# Self-Test: A Small Helical Binder on a MoaD/ThiS Family Protein

The most distinctive residue of this site is a tryptophan, set in a loop near the start of the target chain. Around it lie a sheet face with phenylalanine, leucine and a glutamate, a loop bearing a tyrosine, and a flexible tail ending in two glycines. The target is the MoaD/ThiS family protein from Shimia; proteins of this family are small sulfur carriers that work through that glycine tail.

Target sequence: MVDVTLWSSMRRFADGQETVSVAGNTVGEVLQNLVTSYPGLEPVIEDGASLAVNGEYAGDSLQMEIKEGDEVFLLQRVRGG

The binder is a helical miniprotein of 71 residues.

Starting design: SKEAELREALGGPGELAESMRNNRSLLEFIKFMTGSDASPEELAVMMIKKAMVMPEGDFRDFITVHRRIAQ

Predicted complex (target, then binder):
């Protein structure tokens, strides 16, 4: 399982959790499983979300490997104030 | 202040632009955040402007991720 940290504005789609655990061995698998486990995240992820993995921006590198224990953030474009 | 925290985390526009030149991951992250493919100098100004208008929670999350990528 991989722990993914969510931005504050997205936590309502994951029962208010700051961090969620999902299966997956790659960026693409983790993103897909986030949507499967938390359907409310689908618009964010389909609109072009990405991950940061151990301080590296993944971008479109869907095959980038993720291991248990990696630090993973779900990135989203910031909504303006 | 938000301005002070932002300067501490990102540096001024010139410092941020230089950081992007020396860190491809940071450059690509800022391009993602701004939705732009511009020069590091232009991206730095754009990112600072966007950060200044972020809601507080999103601002905190942005700072956290930025620090991790910029190291």

Everything here is computed, not measured: a structure prediction model scores each interface, and that score, not a laboratory assay, decides every outcome.

In the starting design, helix 3 and helix 5 of the binder do most of the touching. Its Phe29 and Phe32 lie against the target's Tyr57 and Leu75, while its Asp61, Phe62 and Val65 gather around the target's Trp7. Each mutant below is compared with the reference, meaning the best design so far. Try to guess each outcome before reading on.

Question 1. The reference is the starting design. The mutant carries Met54 to Val and Arg68 to Asn. Met54, in a loop, packs against the target's Val78. Arg68, on helix 5, lies on the target's Phe73 and forms a salt bridge with its Glu71. What happens?
Result: Computed binding goes down, and the reference stays. Val54 still reaches Val78, but Asn68 makes only faint contact with Gly55, Glu71 and Phe73. Asparagine has no charge to pair with Glu71, which probably contributes.

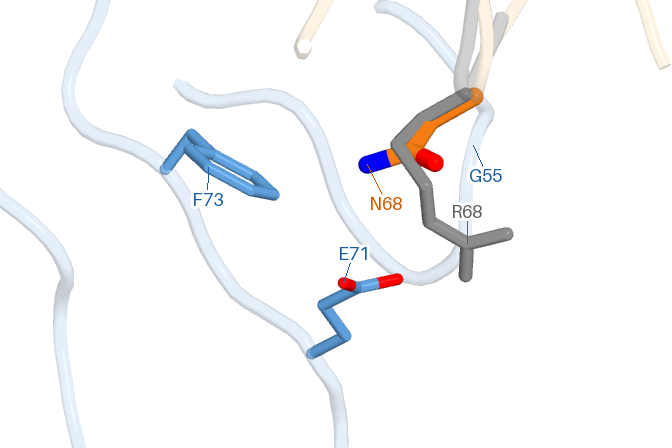
Arg68 to Asn in close-up, with the old side chain gray, the new one orange, and the target's Gly55, Glu71 and Phe73 blue. Dashes in these pictures mark polar contacts in a single prediction; some don't hold up in repeat predictions, and the text doesn't count them.

Question 2. Two helix 5 residues change: Val65 to Trp and Ile69 to Val. Val65 packs on the target's Trp7, Phe73 and Leu75; Ile69 packs on its Gly55. Does a larger aromatic beside a smaller aliphatic help?
Result: Computed binding goes down sharply. The model does not settle on a dependable placement, so no new contacts can be read. Tryptophan is far bulkier than valine and may not fit among those three residues, though the second mutation could share the blame.

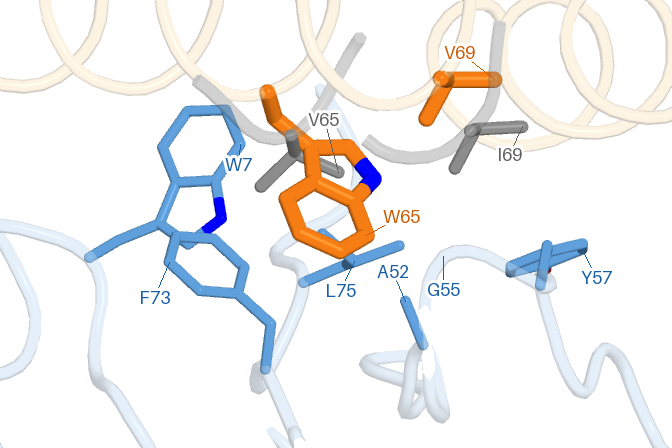
Val65 to Trp and Ile69 to Val, with the target's Trp7, Ala52, Gly55, Tyr57, Phe73 and Leu75.

Question 3. The mutations are Glu28 to Leu and Pro55 to Lys. Glu28, on helix 3, packs on the target's Tyr57. Pro55, in a loop, has no lasting contact with the target. How does the mutant compare?
Result: Computed binding is essentially unchanged, and the reference is kept. Leu28 rests on Tyr57 as Glu28 did, and Lys55 touches nothing steadily. Contact with the tyrosine apparently does not depend on a charge at position 28.

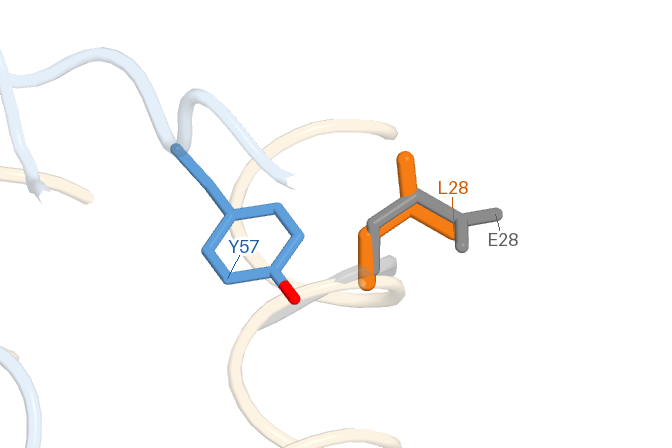
Glu28 to Leu, with the target's Tyr57.

Question 4. Here Phe29 becomes Arg and Thr64 becomes Val. Phe29, on helix 3, packs on the target's Tyr57 and Leu75; Thr64, on helix 5, packs on its Phe73. What does the model make of the pair?
Result: A large drop in computed binding. The predicted pose is too uncertain to yield contacts. A charged side chain is a poor replacement for a greasy one against Leu75, which may explain much of the loss, but the pair was not separated.

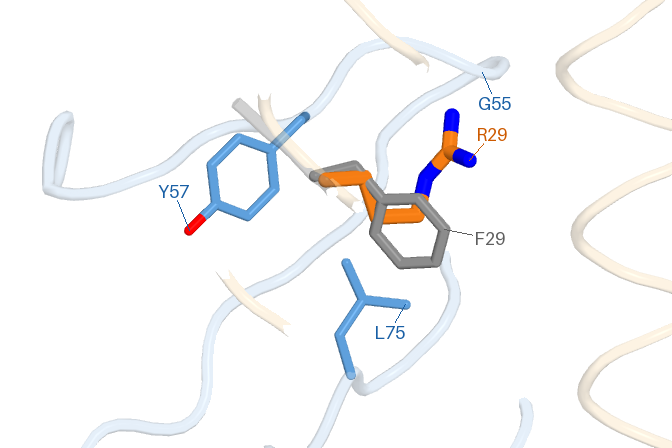
Phe29 to Arg, with the target's Gly55, Tyr57 and Leu75.

Question 5. Two residues become tryptophan: Phe32 to Trp on helix 3 and Met54 to Trp in the loop. Phe32 packs on the target's Ala49, Tyr57, Leu75, Gln76 and Arg77; Met54 packs on its Val78. Is there room for both?
Result: Computed binding goes up, and this mutant becomes the reference. Trp32 keeps all of those contacts, its side chain hydrogen-bonds to the backbone of Gly48, and its own backbone bonds to Arg77. Trp54 stays on Val78 and adds a side-chain bond to the backbone of Gly80. Nearby, Lys50 now packs on Gly81, and Asp58 exchanges a hydrogen bond to Ser9 for one to Trp7. Tryptophan offers both a broad aromatic face and a polar group, a likely advantage here, though the two mutations arrive together.

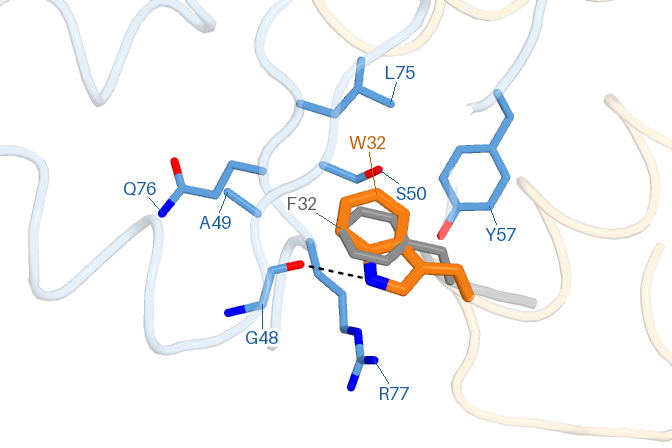
Phe32 to Trp, with the target's Gly48, Ala49, Ser50, Tyr57, Leu75, Gln76 and Arg77.

Question 6. On helix 5, Asp58 becomes Glu and Arg68 becomes Tyr. Asp58 hydrogen-bonds to the target's Trp7 and packs on its Val78; Arg68 packs on Phe73 and pairs with Glu71. Can the new side chains do the same work?
Result: Computed binding falls a long way. Glu58 keeps Val78 but loses the bond to Trp7. Tyr68 touches Asn54, Gly55, Glu71 and Phe73 and even hydrogen-bonds to Glu71, yet it has no positive charge to offer. Lost charge pairing and the lost bond to Trp7 are both plausible causes.

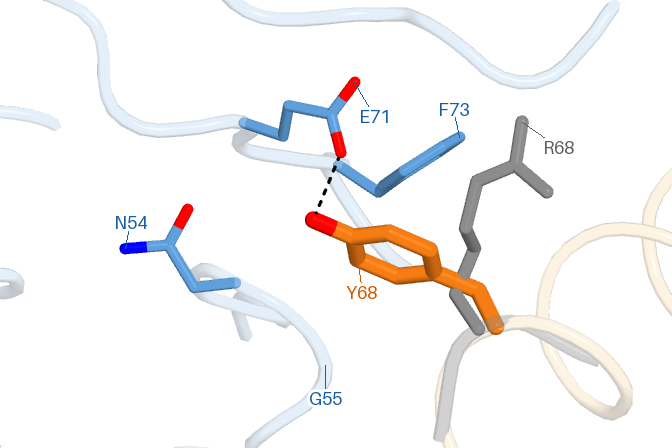
Arg68 to Tyr, with the target's Asn54, Gly55, Glu71 and Phe73.

Question 7. The mutations are Glu3 to Arg on helix 1 and Lys49 to Arg on helix 4. Neither original residue has a steady contact with the target. Can such changes matter?
Result: Computed binding goes up, and both arginines are carried into the new reference. Neither one makes a steady contact either, so the interface does not explain the gain.

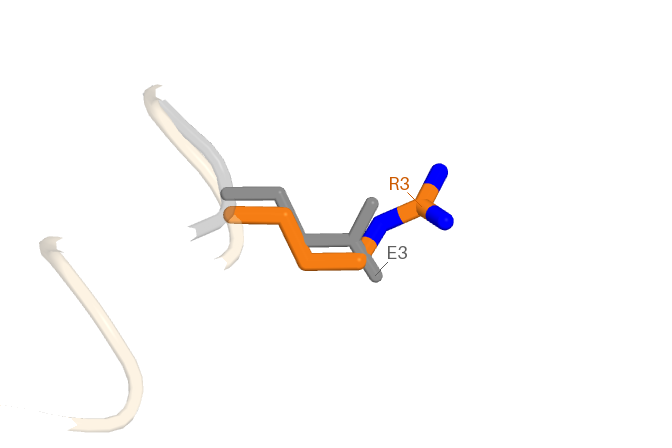
Glu3 to Arg, with no target residue close enough to be drawn.

Question 8. Lys50 on helix 4 becomes Ala, and Arg60 on helix 5 becomes Lys. The side chain of Lys50 hydrogen-bonds to the backbone of the target's Gly80 and packs on Gly81; Arg60 has no steady contact. What follows?
Result: Computed binding drops heavily. Ala50 no longer reaches the target, Lys60 remains out of contact, and Asp58 loses its bond to Trp7. Alanine is too short and nonpolar to replace lysine at the glycine tail, a probable part of the loss.

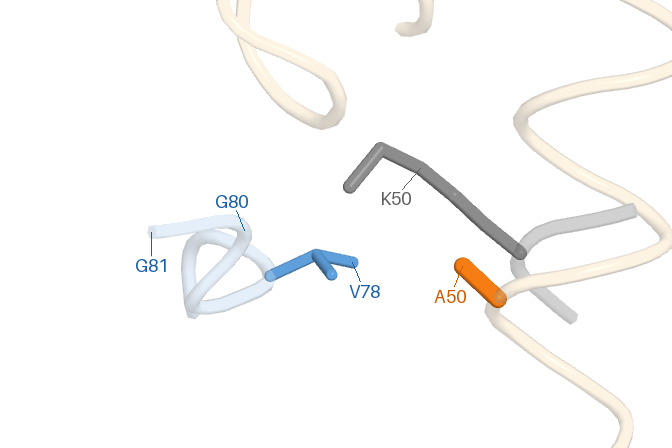
Lys50 to Ala, with the target's Val78, Gly80 and Gly81.

Question 9. Lys50 to Ala appears again, this time with Gly12 to Ser. Gly12 sits in a loop away from the target, while Lys50 still holds Gly80 and Gly81. Does the different partner change the picture?
Result: Computed binding goes down, though less steeply than in the previous mutant. Ser12 touches nothing steadily, and Ala50 again loses both glycines. The shared loss suggests that lysine's reach and polarity matter, but the partners differ and neither mutant tests position 50 alone.

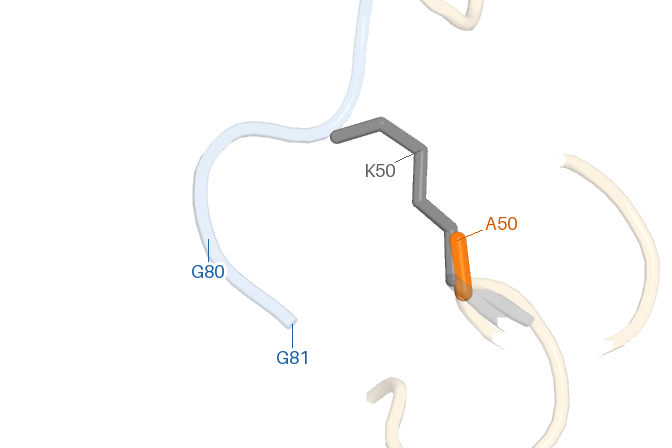
Lys50 to Ala, with the target's Gly80 and Gly81.

Question 10. Phe29 on helix 3 becomes Val, and Ile69 on helix 5 becomes Arg. Phe29 packs on the target's Tyr57 and Leu75, Ile69 on its Gly55. How well are these replacements tolerated?
Result: Poorly: computed binding shows a large fall, with no trustworthy pose from which to read contacts. Valine is smaller than phenylalanine and has no aromatic ring to set against Tyr57, while arginine brings charge to a nonpolar contact. Either could be responsible.

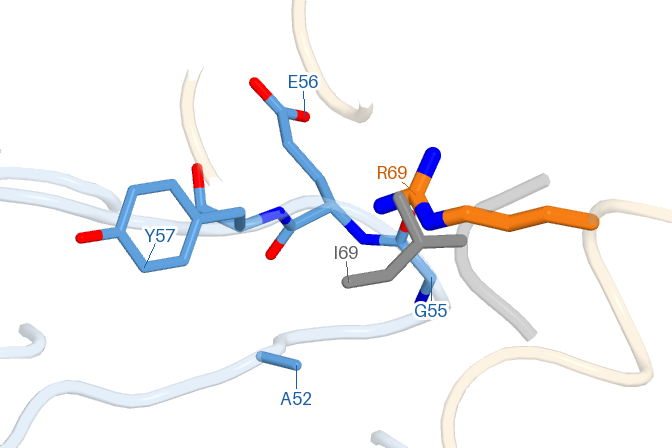
Ile69 to Arg, laid onto the reference's pose, with the target's Ala52, Gly55, Glu56 and Tyr57.

Question 11. Trp32 returns to Phe, and Met47 on helix 4 becomes Ile. Trp32 packs on the target's Tyr57, Leu75, Gln76 and Arg77, with a side-chain hydrogen bond to the backbone of Gly48 and a backbone bond to Arg77. Met47 has no steady contact. Is the tryptophan needed?
Result: Computed binding goes down. Phe32 keeps the packing and the backbone bond, but its side chain has no polar group to bond with Gly48, a likely cost. Ile47 stays out of contact. Met33 also leaves Arg77 and Val78, and Lys50 loses its bond to Gly80.

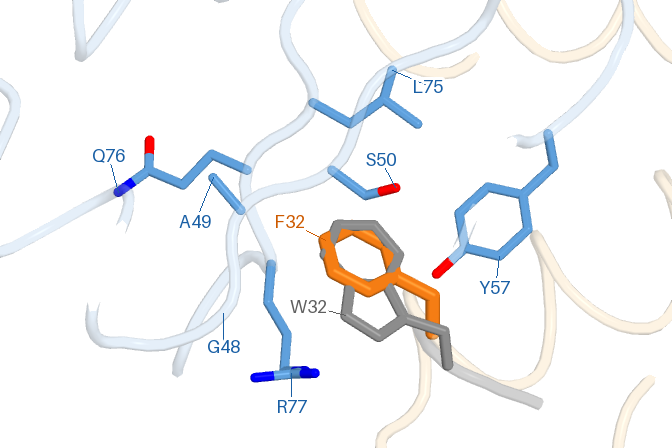
Trp32 to Phe, with the target's Gly48, Ala49, Ser50, Tyr57, Leu75, Gln76 and Arg77.

Question 12. Trp32 becomes Met, and Ile69 becomes Thr. The tryptophan has the contacts just described, and Ile69 packs on the target's Gly55. Can a flexible side chain and a small polar one stand in?
Result: Computed binding goes down by a wide margin, and the model gives no reliable pose. Methionine lacks both the aromatic ring and the hydrogen-bonding group of tryptophan, which may account for part of this; the effect of Thr69 cannot be separated.

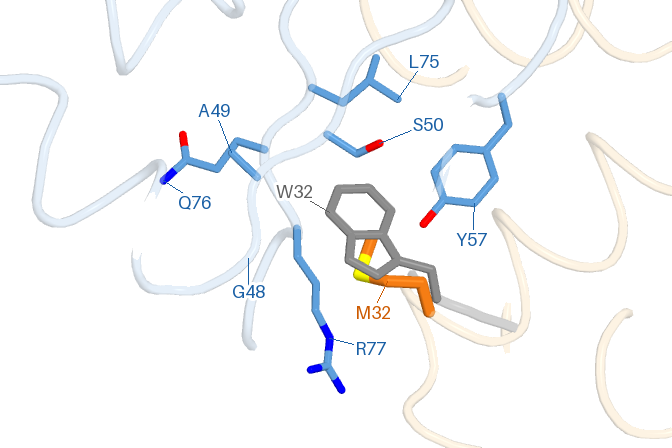
Trp32 to Met, laid onto the reference's pose, with the target's Gly48, Ala49, Ser50, Tyr57, Leu75, Gln76 and Arg77.

Question 13. Asp58 becomes Glu and Arg68 becomes Val. Asp58 bonds to the target's Trp7 and packs on Val78; Arg68 pairs with Glu71 and packs on Phe73. What is the effect?
Result: Again a steep decline in computed binding. Glu58 keeps only Val78, and Val68 keeps only Phe73. New contacts from Val53 to Gly81, Val65 to Trp7 and Ile69 to Ala52 do not make up the difference. Valine cannot form a salt bridge, a probable factor alongside the lost bond to Trp7.

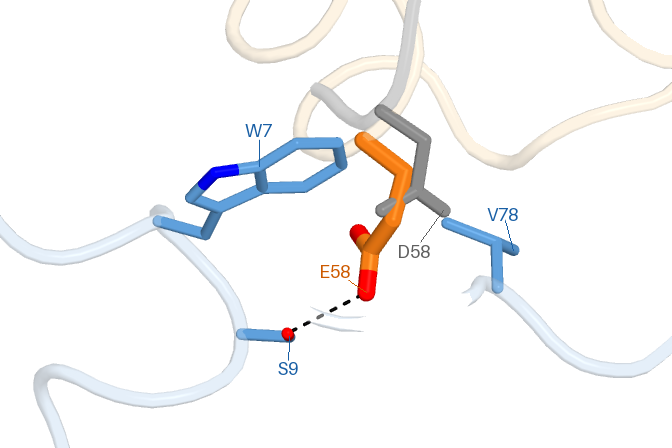
Asp58 to Glu, with the target's Trp7, Ser9 and Val78.

Question 14. Ser25 on helix 3 becomes Phe, and Arg68 becomes His. The side chain of Ser25 hydrogen-bonds to the backbone of the target's Tyr57, and Arg68 holds Glu71 and Phe73. Do two ring-bearing side chains serve as well?
Result: No; computed binding goes down greatly, and the pose is too unsure to show contacts. Phenylalanine cannot make serine's side-chain hydrogen bond, one likely reason, but the result belongs to the pair.

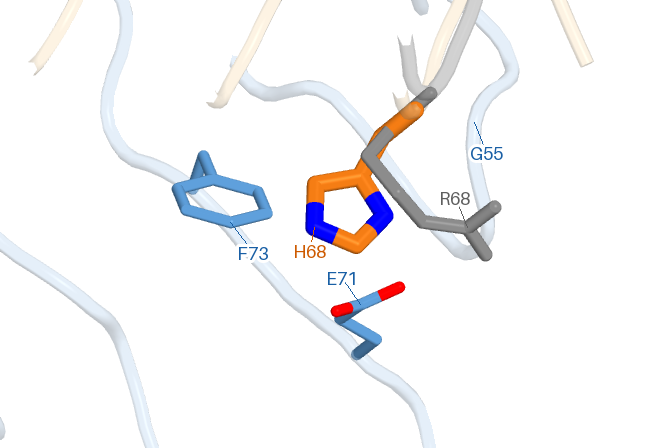
Arg68 to His, with the target's Gly55, Glu71 and Phe73.

Question 15. Three mutations come together: Lys2 to Arg on helix 1, Ser19 to Met on helix 2, and Gly57 to Asp on helix 5. Lys2 and Ser19 have no steady contact, and Gly57 just grazes the target's Ser8. Does the set change anything?
Result: Computed binding goes up, and all three mutations pass into the new reference. Asp57 now packs on Ser8, and Val53 gains contact with Gly81; Arg2 and Met19 remain clear of the target. A side chain where glycine had none may help at Ser8, but the gain cannot be assigned to one mutation.

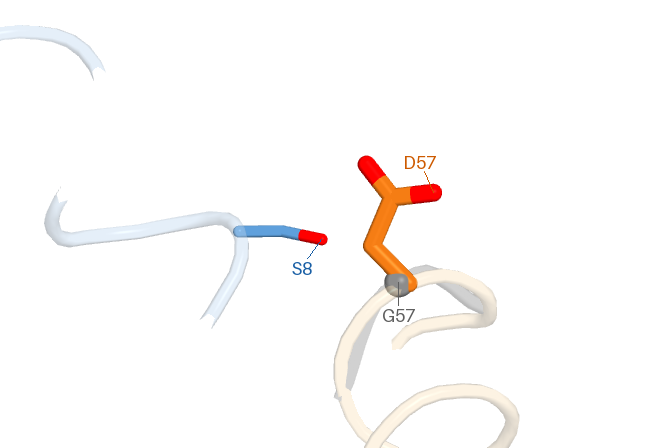
Gly57 to Asp, with the target's Ser8.

Question 16. Lys50 becomes Val and Arg68 becomes Ala. Lys50 bonds to the backbone of the target's Gly80 and packs on Gly81; Arg68 pairs with Glu71 and packs on Phe73. What remains after both are trimmed?
Result: Computed binding sinks far below the reference. Val50 still packs on Gly81 and Ala68 on Phe73, but both polar links are gone, and Trp54 also loses its bond to Gly80. Asp61 gains a salt bridge with Arg11, without rescuing the mutant. Losing the polar partners for Gly80 and Glu71 is the likeliest explanation.

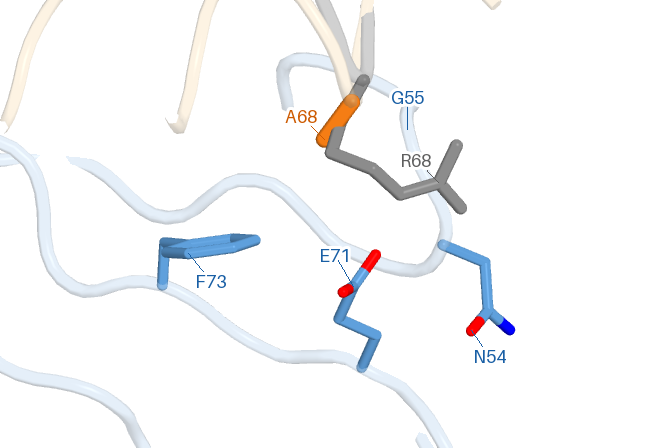
Arg68 to Ala, with the target's Asn54, Gly55, Glu71 and Phe73.

Question 17. Glu28 becomes Lys, Lys50 becomes Arg, and Ile69 becomes Asp. Glu28 packs on the target's Tyr57, Lys50 holds Gly80 and Gly81, and Ile69 packs on Gly55. Which way does computed binding move?
Result: Far down, with no dependable pose. Aspartate puts a charge where isoleucine made a nonpolar contact, a reasonable suspect, but three mutations changed at once and none can be singled out.

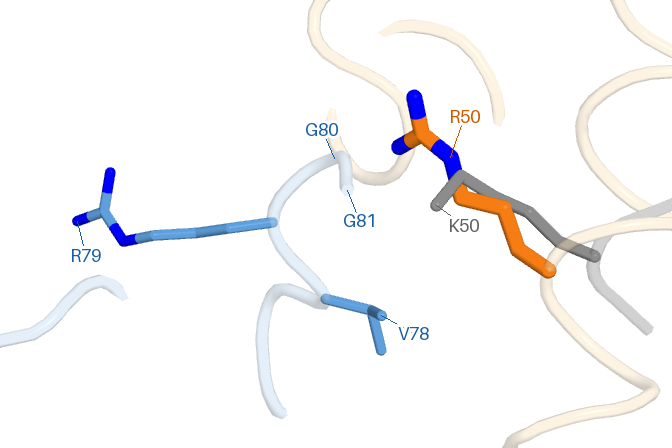
Lys50 to Arg, with the target's Val78, Arg79, Gly80 and Gly81.

Question 18. On helix 3, Phe29 becomes Arg and Met33 becomes Phe. Phe29 packs on the target's Tyr57 and Leu75; Met33 packs on its Arg77 and Val78. Can this face of the helix be rearranged?
Result: Not according to the model: computed binding goes down severely, and no contacts can be read with confidence. Replacing nonpolar Phe29 with a charged residue is a likely problem, while the part played by Phe33 is unknown.

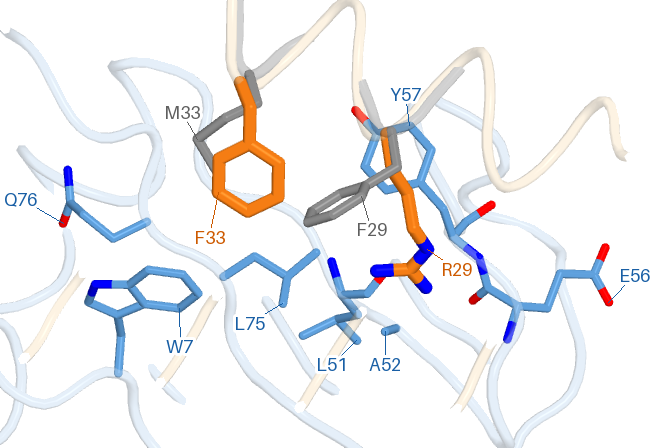
Met33 to Phe and Phe29 to Arg, laid onto the reference's pose, with the target's Trp7, Leu51, Ala52, Glu56, Tyr57, Leu75 and Gln76.

The best design overall is the mutant from question 15, which also carries the mutations from questions 5 and 7. Its computed binding is far above that of the starting design, and its interface is predicted with confidence.

Final design: SRRAELREALGGPGELAEMMRNNRSLLEFIKWMTGSDASPEELAVMMIRKAMVWPEDDFRDFITVHRRIAQ

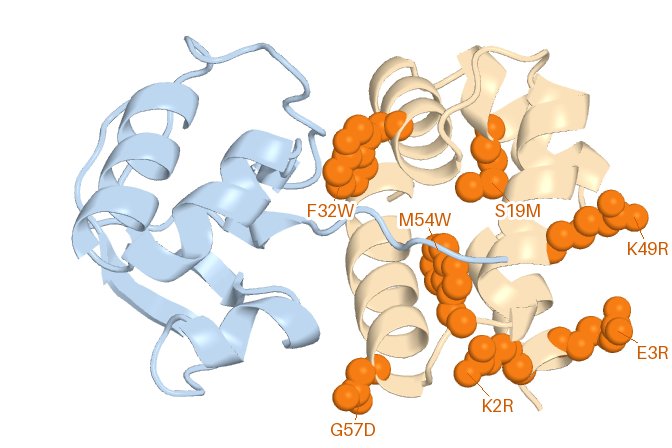
The whole final complex, with the target pale blue, the binder pale orange, and the side chains that differ from the start shown as orange spheres.

What does this target want from a binder? The predictions favor a broad aromatic on helix 3 against Tyr57 and Leu75. Position 32 does best as tryptophan, which also bonds to Gly48; phenylalanine and methionine there both accompany losses. Position 29 favors phenylalanine, since arginine and valine both appear in mutants that fall far.

At the glycine tail, the predictions favor lysine at position 50. Alanine, valine and arginine all come with losses, always beside other mutations. Tryptophan at position 54 looks helpful but was never tested apart from Trp32.

On helix 5, position 68 calls for arginine, whose positive charge meets Glu71 while its side chain covers Phe73. Asparagine, tyrosine, valine, histidine and alanine all accompany declines. Aspartate at 58 appears better than glutamate near Trp7, though both tests also altered position 68. Isoleucine at 69 is the safest choice beside Gly55, and aspartate at 57 may help near Ser8. Position 28 is more forgiving, at least toward leucine.

What to avoid, then, is charge in place of Phe29, loss of charge at 68, and shortening Lys50. Changes away from the interface also accompanied gains, for reasons the contacts do not reveal. All of this is what the predictions favor; whether any of these designs really binds is unknown.